The target was a type II toxin-antitoxin system RelE/ParE family toxin from Catalinimonas.

Target sequence: MKVEIKATPTFQKELKKLAKKYPSMKEDYRGLLSFLTKNPTPKEYSIGAGLYKIRLKISSLGKGKSGGDRVITAVETEVSEESVKIYLARIYEKSEKEDLTPKEYAVIKKMYLKGKD

Starting minibinder: QSEYEFSEEGRFQLLILIGEAIMDDNITEEQLEGLDRIQEALANPEDVLTVEQWTEILQAMKEGDVNKAIELFDKYIAEN

Backbone model:
């Protein structure tokens, strides 16, 4: 199965902001991409409608899992099962934002998952 | 040797280098938009540019020359 990953403009700006704060973000992001290539639709992180909320550890935060990042993905699967396209829609610190609002989720679905109900 | 073979590994490496460039303190909005265009093309790289052209773009990114990578990409797209 071919896995296509696209970091959206919003995700890019959010990633840059986090990288200014956390020196490990280069390595953490590499880990995220490797994970998604192997596991593009991780059931444990599914929030329905082709959306996923992935926990991303920030290695430079030190021990434990307090804080850390959340990554919101929107996944479009080809009918042929030959490929999936993953939009990296958002990345944020849990300590600064608990979750996206329903309106924010609706925008992501409209922009990247057109043709879905 | 990887520099001569733009493959799934090369595609993955380019995605990593783009992510690293996005995290650079000095990255500009113009550069972010250029990298976004390259990322979009990486969905179907064989449909957009040749292996040789992608290898040049990858090499520019390996050298940290984001502007060169974007310039090459935009030039080659315009030539199609």
């Amino acid at each position: 199965m071919k896995v296509e990953i696209k970091a959206t403009p919003t995700f890019q700006k959010e990633l840059k902001k986090l990288a200014k704060k956390y020196p490990s973000m280069k390595e953490d992001y590499r880990g995220l991409l490797s994970f998604l290539t192997k596991n593009p639709t991780p059931k444990e992180y599914s929030i329905g409608a082709g959306l996923y909320k992935i926990r991303l550890k920030i290695s430079s935060l030190g021990k434990g899992k307090s804080g850390g990042d959340r990554v919101i993905t929107a996944v479009e699967t080809e009918v042929s099962e030959e490929s999936v396209k993953i939009y990296l829609a958002r990345i944020y610190e849990k300590s600064e934002k608990e979750d996206l609002t329903p309106k924010e989720y609706a925008v992501i679905k409209k922009m990247y998952l057109k043709g879905k109900d | 040797q990887s520099e001569y073979e733009f493959s799934e590994e090369g595609r993955f490496q380019l995605l990593i280098l783009i992510g690293e460039a996005i995290m650079d303190d000095n990255i500009t909005e113009e550069q972010l938009e250029g990298l976004d265009r390259i990322q979009e093309a990486l969905a179907n790289p064989e449909d957009v540019l040749t292996v040789e052209q992608w290898t040049e773009i990858l090499q520019a990114m390996k050298e940290g020359d984001v502007n060169k990578a974007i310039e090459l990409f935009d030039k080659y797209i315009a030539e199609n």

All structures and binding changes described here were predicted computationally, not observed in experiments.

The first variant made the substitutions E20D, M23E and D25E in the starting binder, which served as the template. It was predicted to bind far worse. In the template, M23 on helix 1 had nestled among target L15, A19, M25, K26 and Y29, while E20 formed a salt bridge with target K26 and loop residue D25 grazed target K16 and K20. The variant could not be placed reliably, so its contacts were unknown. Putting a charge into the largely nonpolar pocket was a plausible cause, though the substitutions were not tested separately.

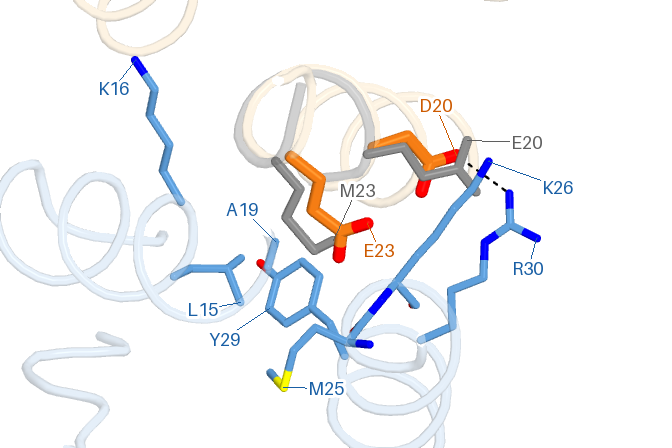
Binder M23E and E20D near target L15, M25, K26 and Y29, with old side chains in gray, new ones in orange and target residues in blue. Here and below, any dashes link polar atoms that lie close in one sampled model; some don't hold up in repeat predictions, and the text doesn't count them.

E8K, L32R and D36E together ranked lower than the template. Binder E8 had no lasting partner, L32 brushed target Q12 and K13, and D36 on helix 2 paired with target K6. No dependable arrangement emerged for the variant. Its added positive charge may have suited this lysine-rich surface poorly.

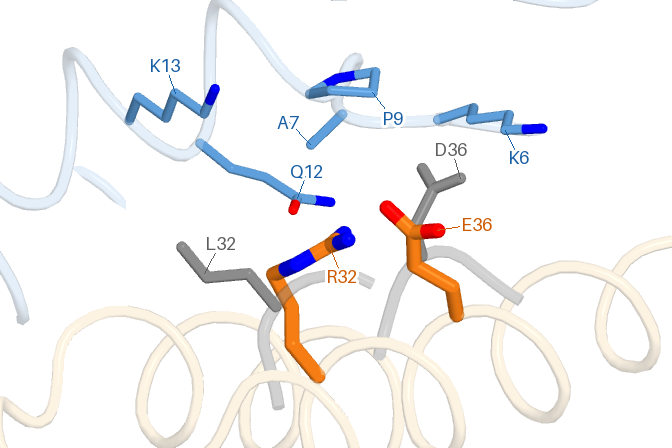
Binder D36E and L32R with target K6, A7, Q12 and K13.

For I16Y, M23Y and D24E, the predicted effect was strongly negative. Binder I16 had rested against target R30, and D24 had lightly touched target K16. The new contacts were uncertain, but a rigid tyrosine ring may have fitted badly in the pocket that held the binder's flexible M23.

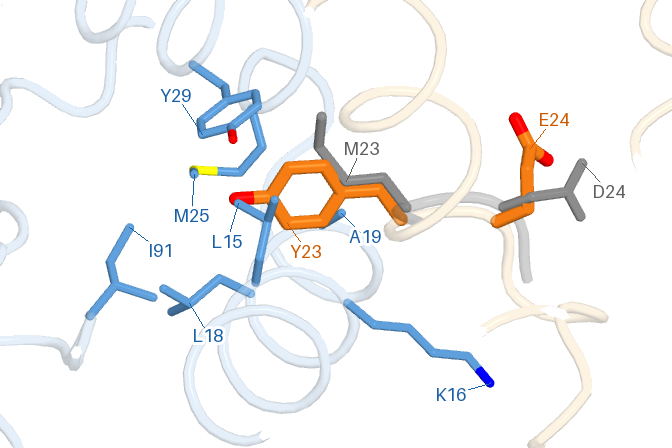
Binder M23Y and D24E, overlaid on the template's pose, with target L15, K16, A19, M25 and Y29.

Combining D25Y with E40Q was expected to hurt greatly. Binder E40 had lain against target K6 and formed a salt bridge with it, while D25 sat near target K16 and K20. Both substitutions removed a negative charge beside lysines, which could have reduced attraction, although the variant's position was unresolved.

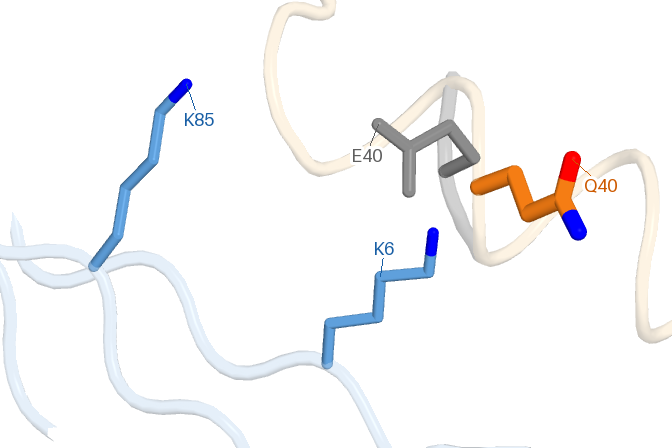
Binder E40Q with target K6 and K85.

A variant carrying G19W, D24T and A43Y ranked much lower. Binder G19 had skimmed target Y29, D24 lay near target K16, and A43 made a backbone hydrogen bond to target K2. Replacing glycine and alanine with large aromatic residues may have crowded the interface, but there was no trustworthy complex to confirm it.

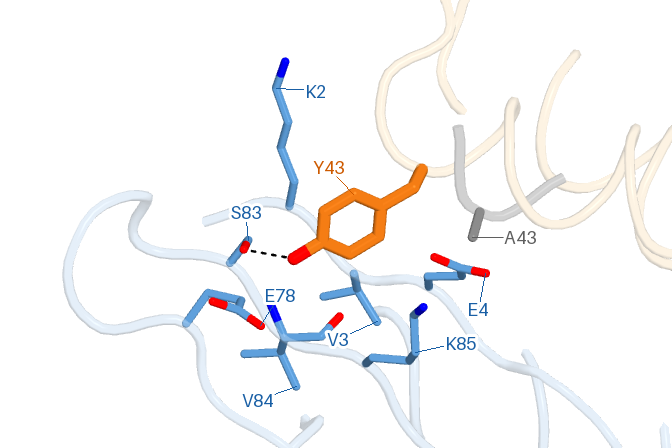
Binder A43Y with target K2, V3, E4 and K85.

With I16W and E40Y, the binder was predicted to bind worse. Tryptophan replaced a compact side chain against target R30, and tyrosine removed the charge that had paired with target K6. Either bulk or lost attraction could have mattered, and the uncertain placement left the question open.

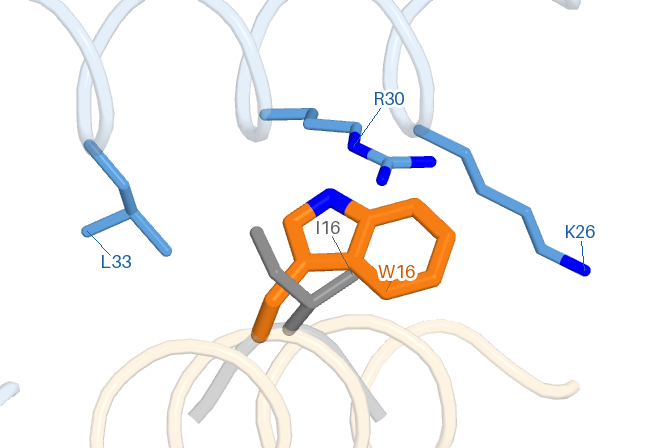
Binder I16W with target K26, R30 and L33.

The substitutions L15E and I22V had a negative predicted effect. On helix 1, binder L15 had just reached target I5 and L33, and binder I22 had leaned on target Q12 and L15. The variant settled into no clear position. A carboxylate probably suited those nonpolar neighbours poorly, and the shorter valine may have loosened the packing.

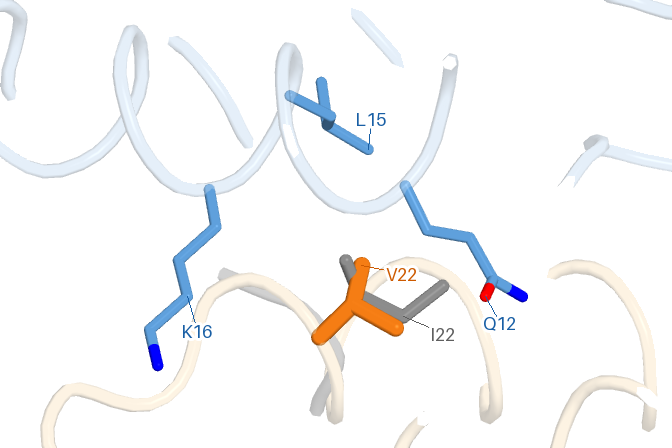
Binder I22V with target Q12, L15 and K16.

D24F alone was expected to hurt. Binder D24 had made only glancing contact with target K16, and the phenylalanine could not be located reliably, so contacts explained little. This loop position may have preferred an acidic residue because of the target lysines nearby.

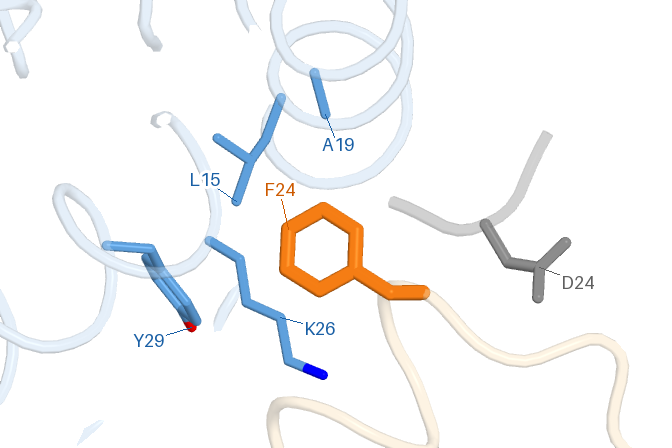
Binder D24F with target L15, A19, K26 and Y29.

The pair I27Q and L32K ranked lower, leaving the starting design as the template. Binder I27 had met target K16 through both packing and a backbone hydrogen bond; what glutamine did there was unresolved. Like the earlier arginine, lysine at binder position 32 put a positive charge near target K13. Repulsion fitted both results, although neither isolated that position.

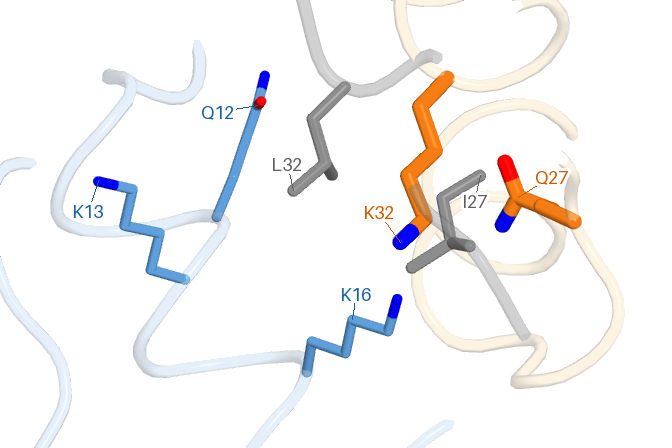
Binder L32K and I27Q with target Q12, K13 and K16.

The single substitution L32M gave a variant predicted to bind better, and it became the template. Where leucine on helix 2 had hardly reached target Q12 and K13, methionine packed against both. Its longer, unbranched side chain probably reached their aliphatic portions more easily, without introducing a charge.

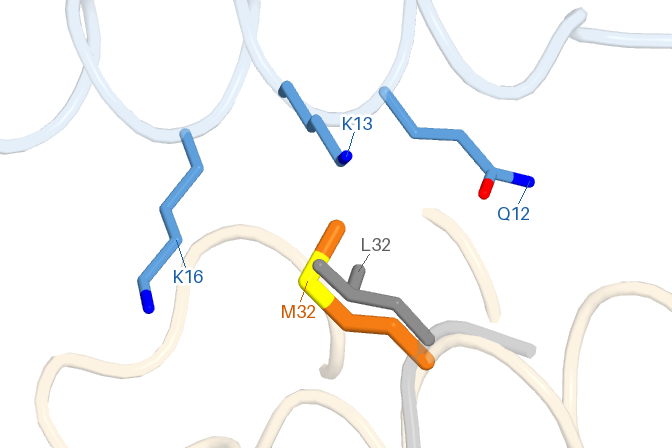
Binder L32M with target Q12, K13 and K16.

Adding G19A and I27F had a strongly negative predicted effect, and neither was kept. Binder G19 had lain close to target L15 and Y29, and I27 against target K16. The variant had no well-defined binding position. Both alanine and tryptophan at binder position 19 had now appeared in much lower-ranked variants, suggesting little room there, but the bulky F27 could also have been responsible.

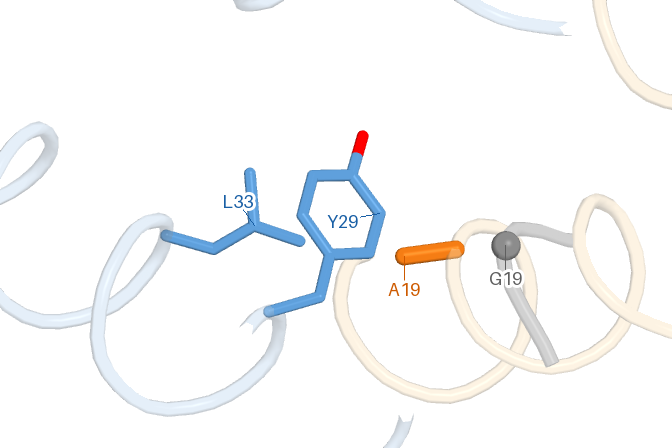
Binder G19A with target Y29 and L33.

E20Y together with I27T was expected to help, and both joined M32 in the template. Binder E20 had packed against target K26, without a salt bridge in this background, and Y20 kept that packing, perhaps offering the lysine's carbon chain a broader surface. Binder T27 lost isoleucine's packing on target K16 but retained the backbone hydrogen bond. Meanwhile, binder M32 gained contact with target K16, and binder D36 gained a hydrogen bond to target Q12. The smaller threonine may have made room for methionine, though neither substitution could be credited alone.

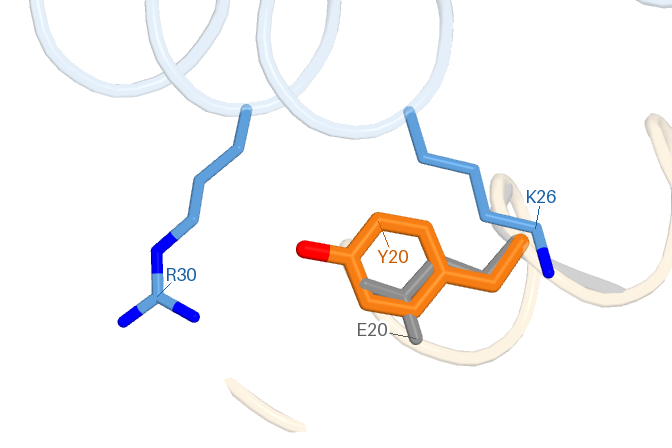
Binder E20Y with target K26 and R30.

The M23A variant was predicted to bind far worse and was discarded. Alanine was too short to fill the space methionine had occupied among target L15, A19, M25, K26 and Y29, and no reliable complex was obtained. This result isolated binder position 23. Together with the glutamate and tyrosine variants, it suggested a pocket suited to a long, flexible, nonpolar side chain.

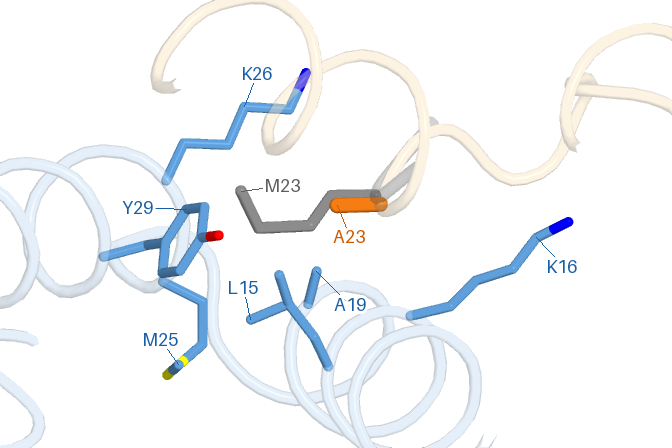
Binder M23A with target L15, A19, M25, K26 and Y29.

For D24E and Q39E, the predicted effect was positive, and both were carried forward. Where binder D24 had only grazed target K16, E24 made a backbone hydrogen bond to it and a salt bridge with target K26, presumably helped by its extra reach. Binder E39 kept glutamine's packing on target K6 and hydrogen bond to the target A7 backbone, lost the packing on A7, and added a salt bridge with K6. Binder E40 also gained a salt bridge with target K85. The contributions could not be separated, but the earlier setback involving D24E now seemed more likely to reflect the accompanying tyrosines.

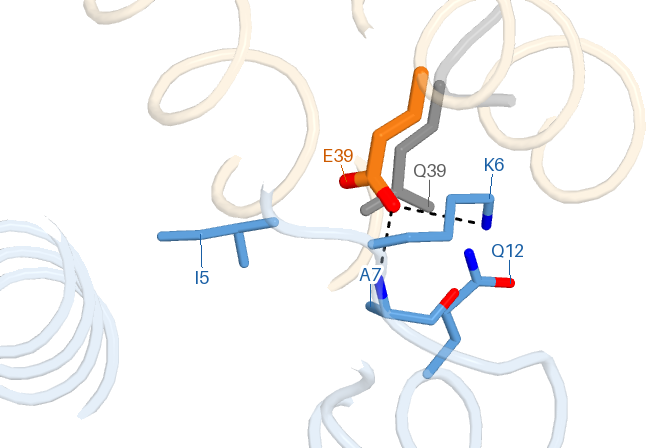
Binder Q39E with target I5, K6, A7 and Q12.

A variant with I16V, N44Q and T55D ranked higher and became the template. Binder V16 rested on target R30 as isoleucine had. Loop residue Q44 lightly touched target K2, E4 and K85, where asparagine had made no stable contact, and position 55 on helix 3 still had none. Binder P45 gained a backbone hydrogen bond to target K2, although M32 lost its packing on target K13 and R11 came near the like charge of target K2. A better-seated loop may have outweighed those costs.

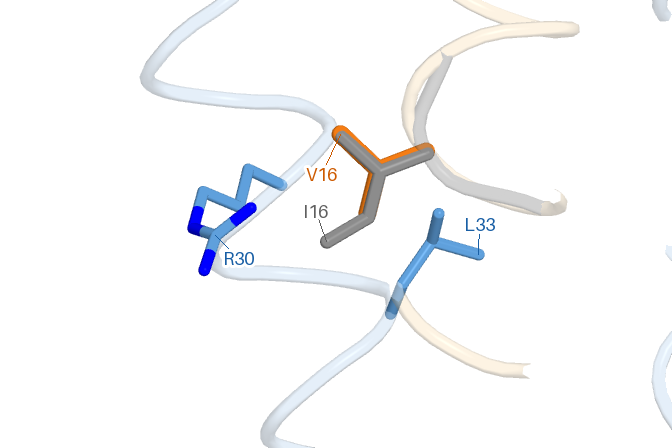
Binder I16V with target R30 and L33.

V16I with Q44P was expected to hurt, so the template stayed unchanged. The restored isoleucine still packed on target R30, while binder P44 brushed only target E4. The backbone hydrogen bond from binder P45 to target K2 disappeared, as did the close approach of binder R11 to that lysine. Proline may have constrained the loop unfavourably, though an effect of position 16 could not be excluded.

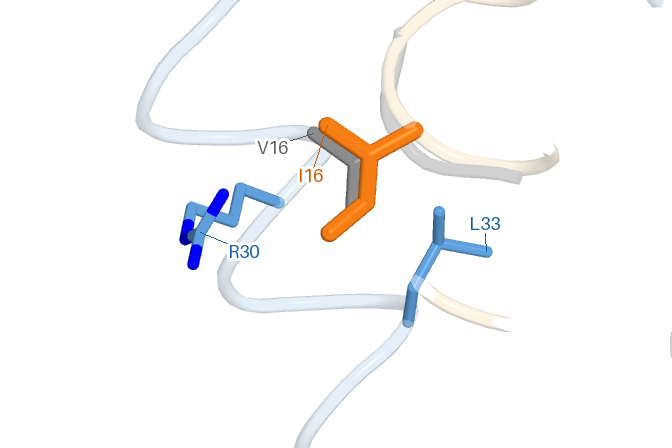
Binder V16I with target R30 and L33.

The best design overall carried I16V, E20Y, D24E, I27T, L32M, Q39E, N44Q and T55D, and was predicted to bind far better than the start, with a confidently modelled interface.

Final sequence: QSEYEFSEEGRFQLLVLIGYAIMEDNTTEEQMEGLDRIEEALAQPEDVLTVEQWDEILQAMKEGDVNKAIELFDKYIAEN

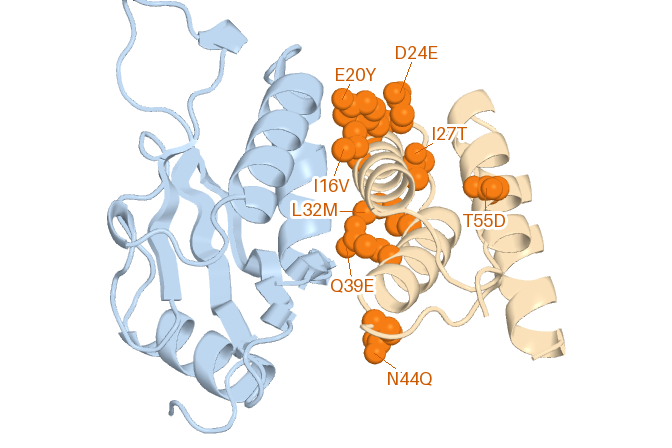
The whole final complex, with the target in pale blue, the binder in pale orange and side chains that differ from the start as orange spheres.

The predictions favoured a nonpolar anchor on helix 1, above all methionine at binder position 23 in the pocket formed by target L15, A19, M25, K26 and Y29. Along the same helix, binder F12 covered target L33 and S34, binder L15 met target I5 and L33, and binder V16, Y20 and I22 lay against target R30, K26 and Q12, respectively. On helix 2, a flexible, uncharged M32 suited target Q12 and K16.

Around this packing, the predictions favoured acidic side chains facing the target's lysines: binder E24 with K26, D25 with K20, D36 and E39 with K6, and E40 with K85. Backbone hydrogen bonds from binder loop residues T27 and P45 to target K16 and K2 completed the interface. The clearest changes to avoid in the binder were alanine at 23 and phenylalanine at 24. Evidence from combined substitutions also argued against glutamate or tyrosine at 23, charge at 15, aromatics at 16, anything larger than glycine at 19, positive charge at 32, loss of the acid at 40 and proline at 44.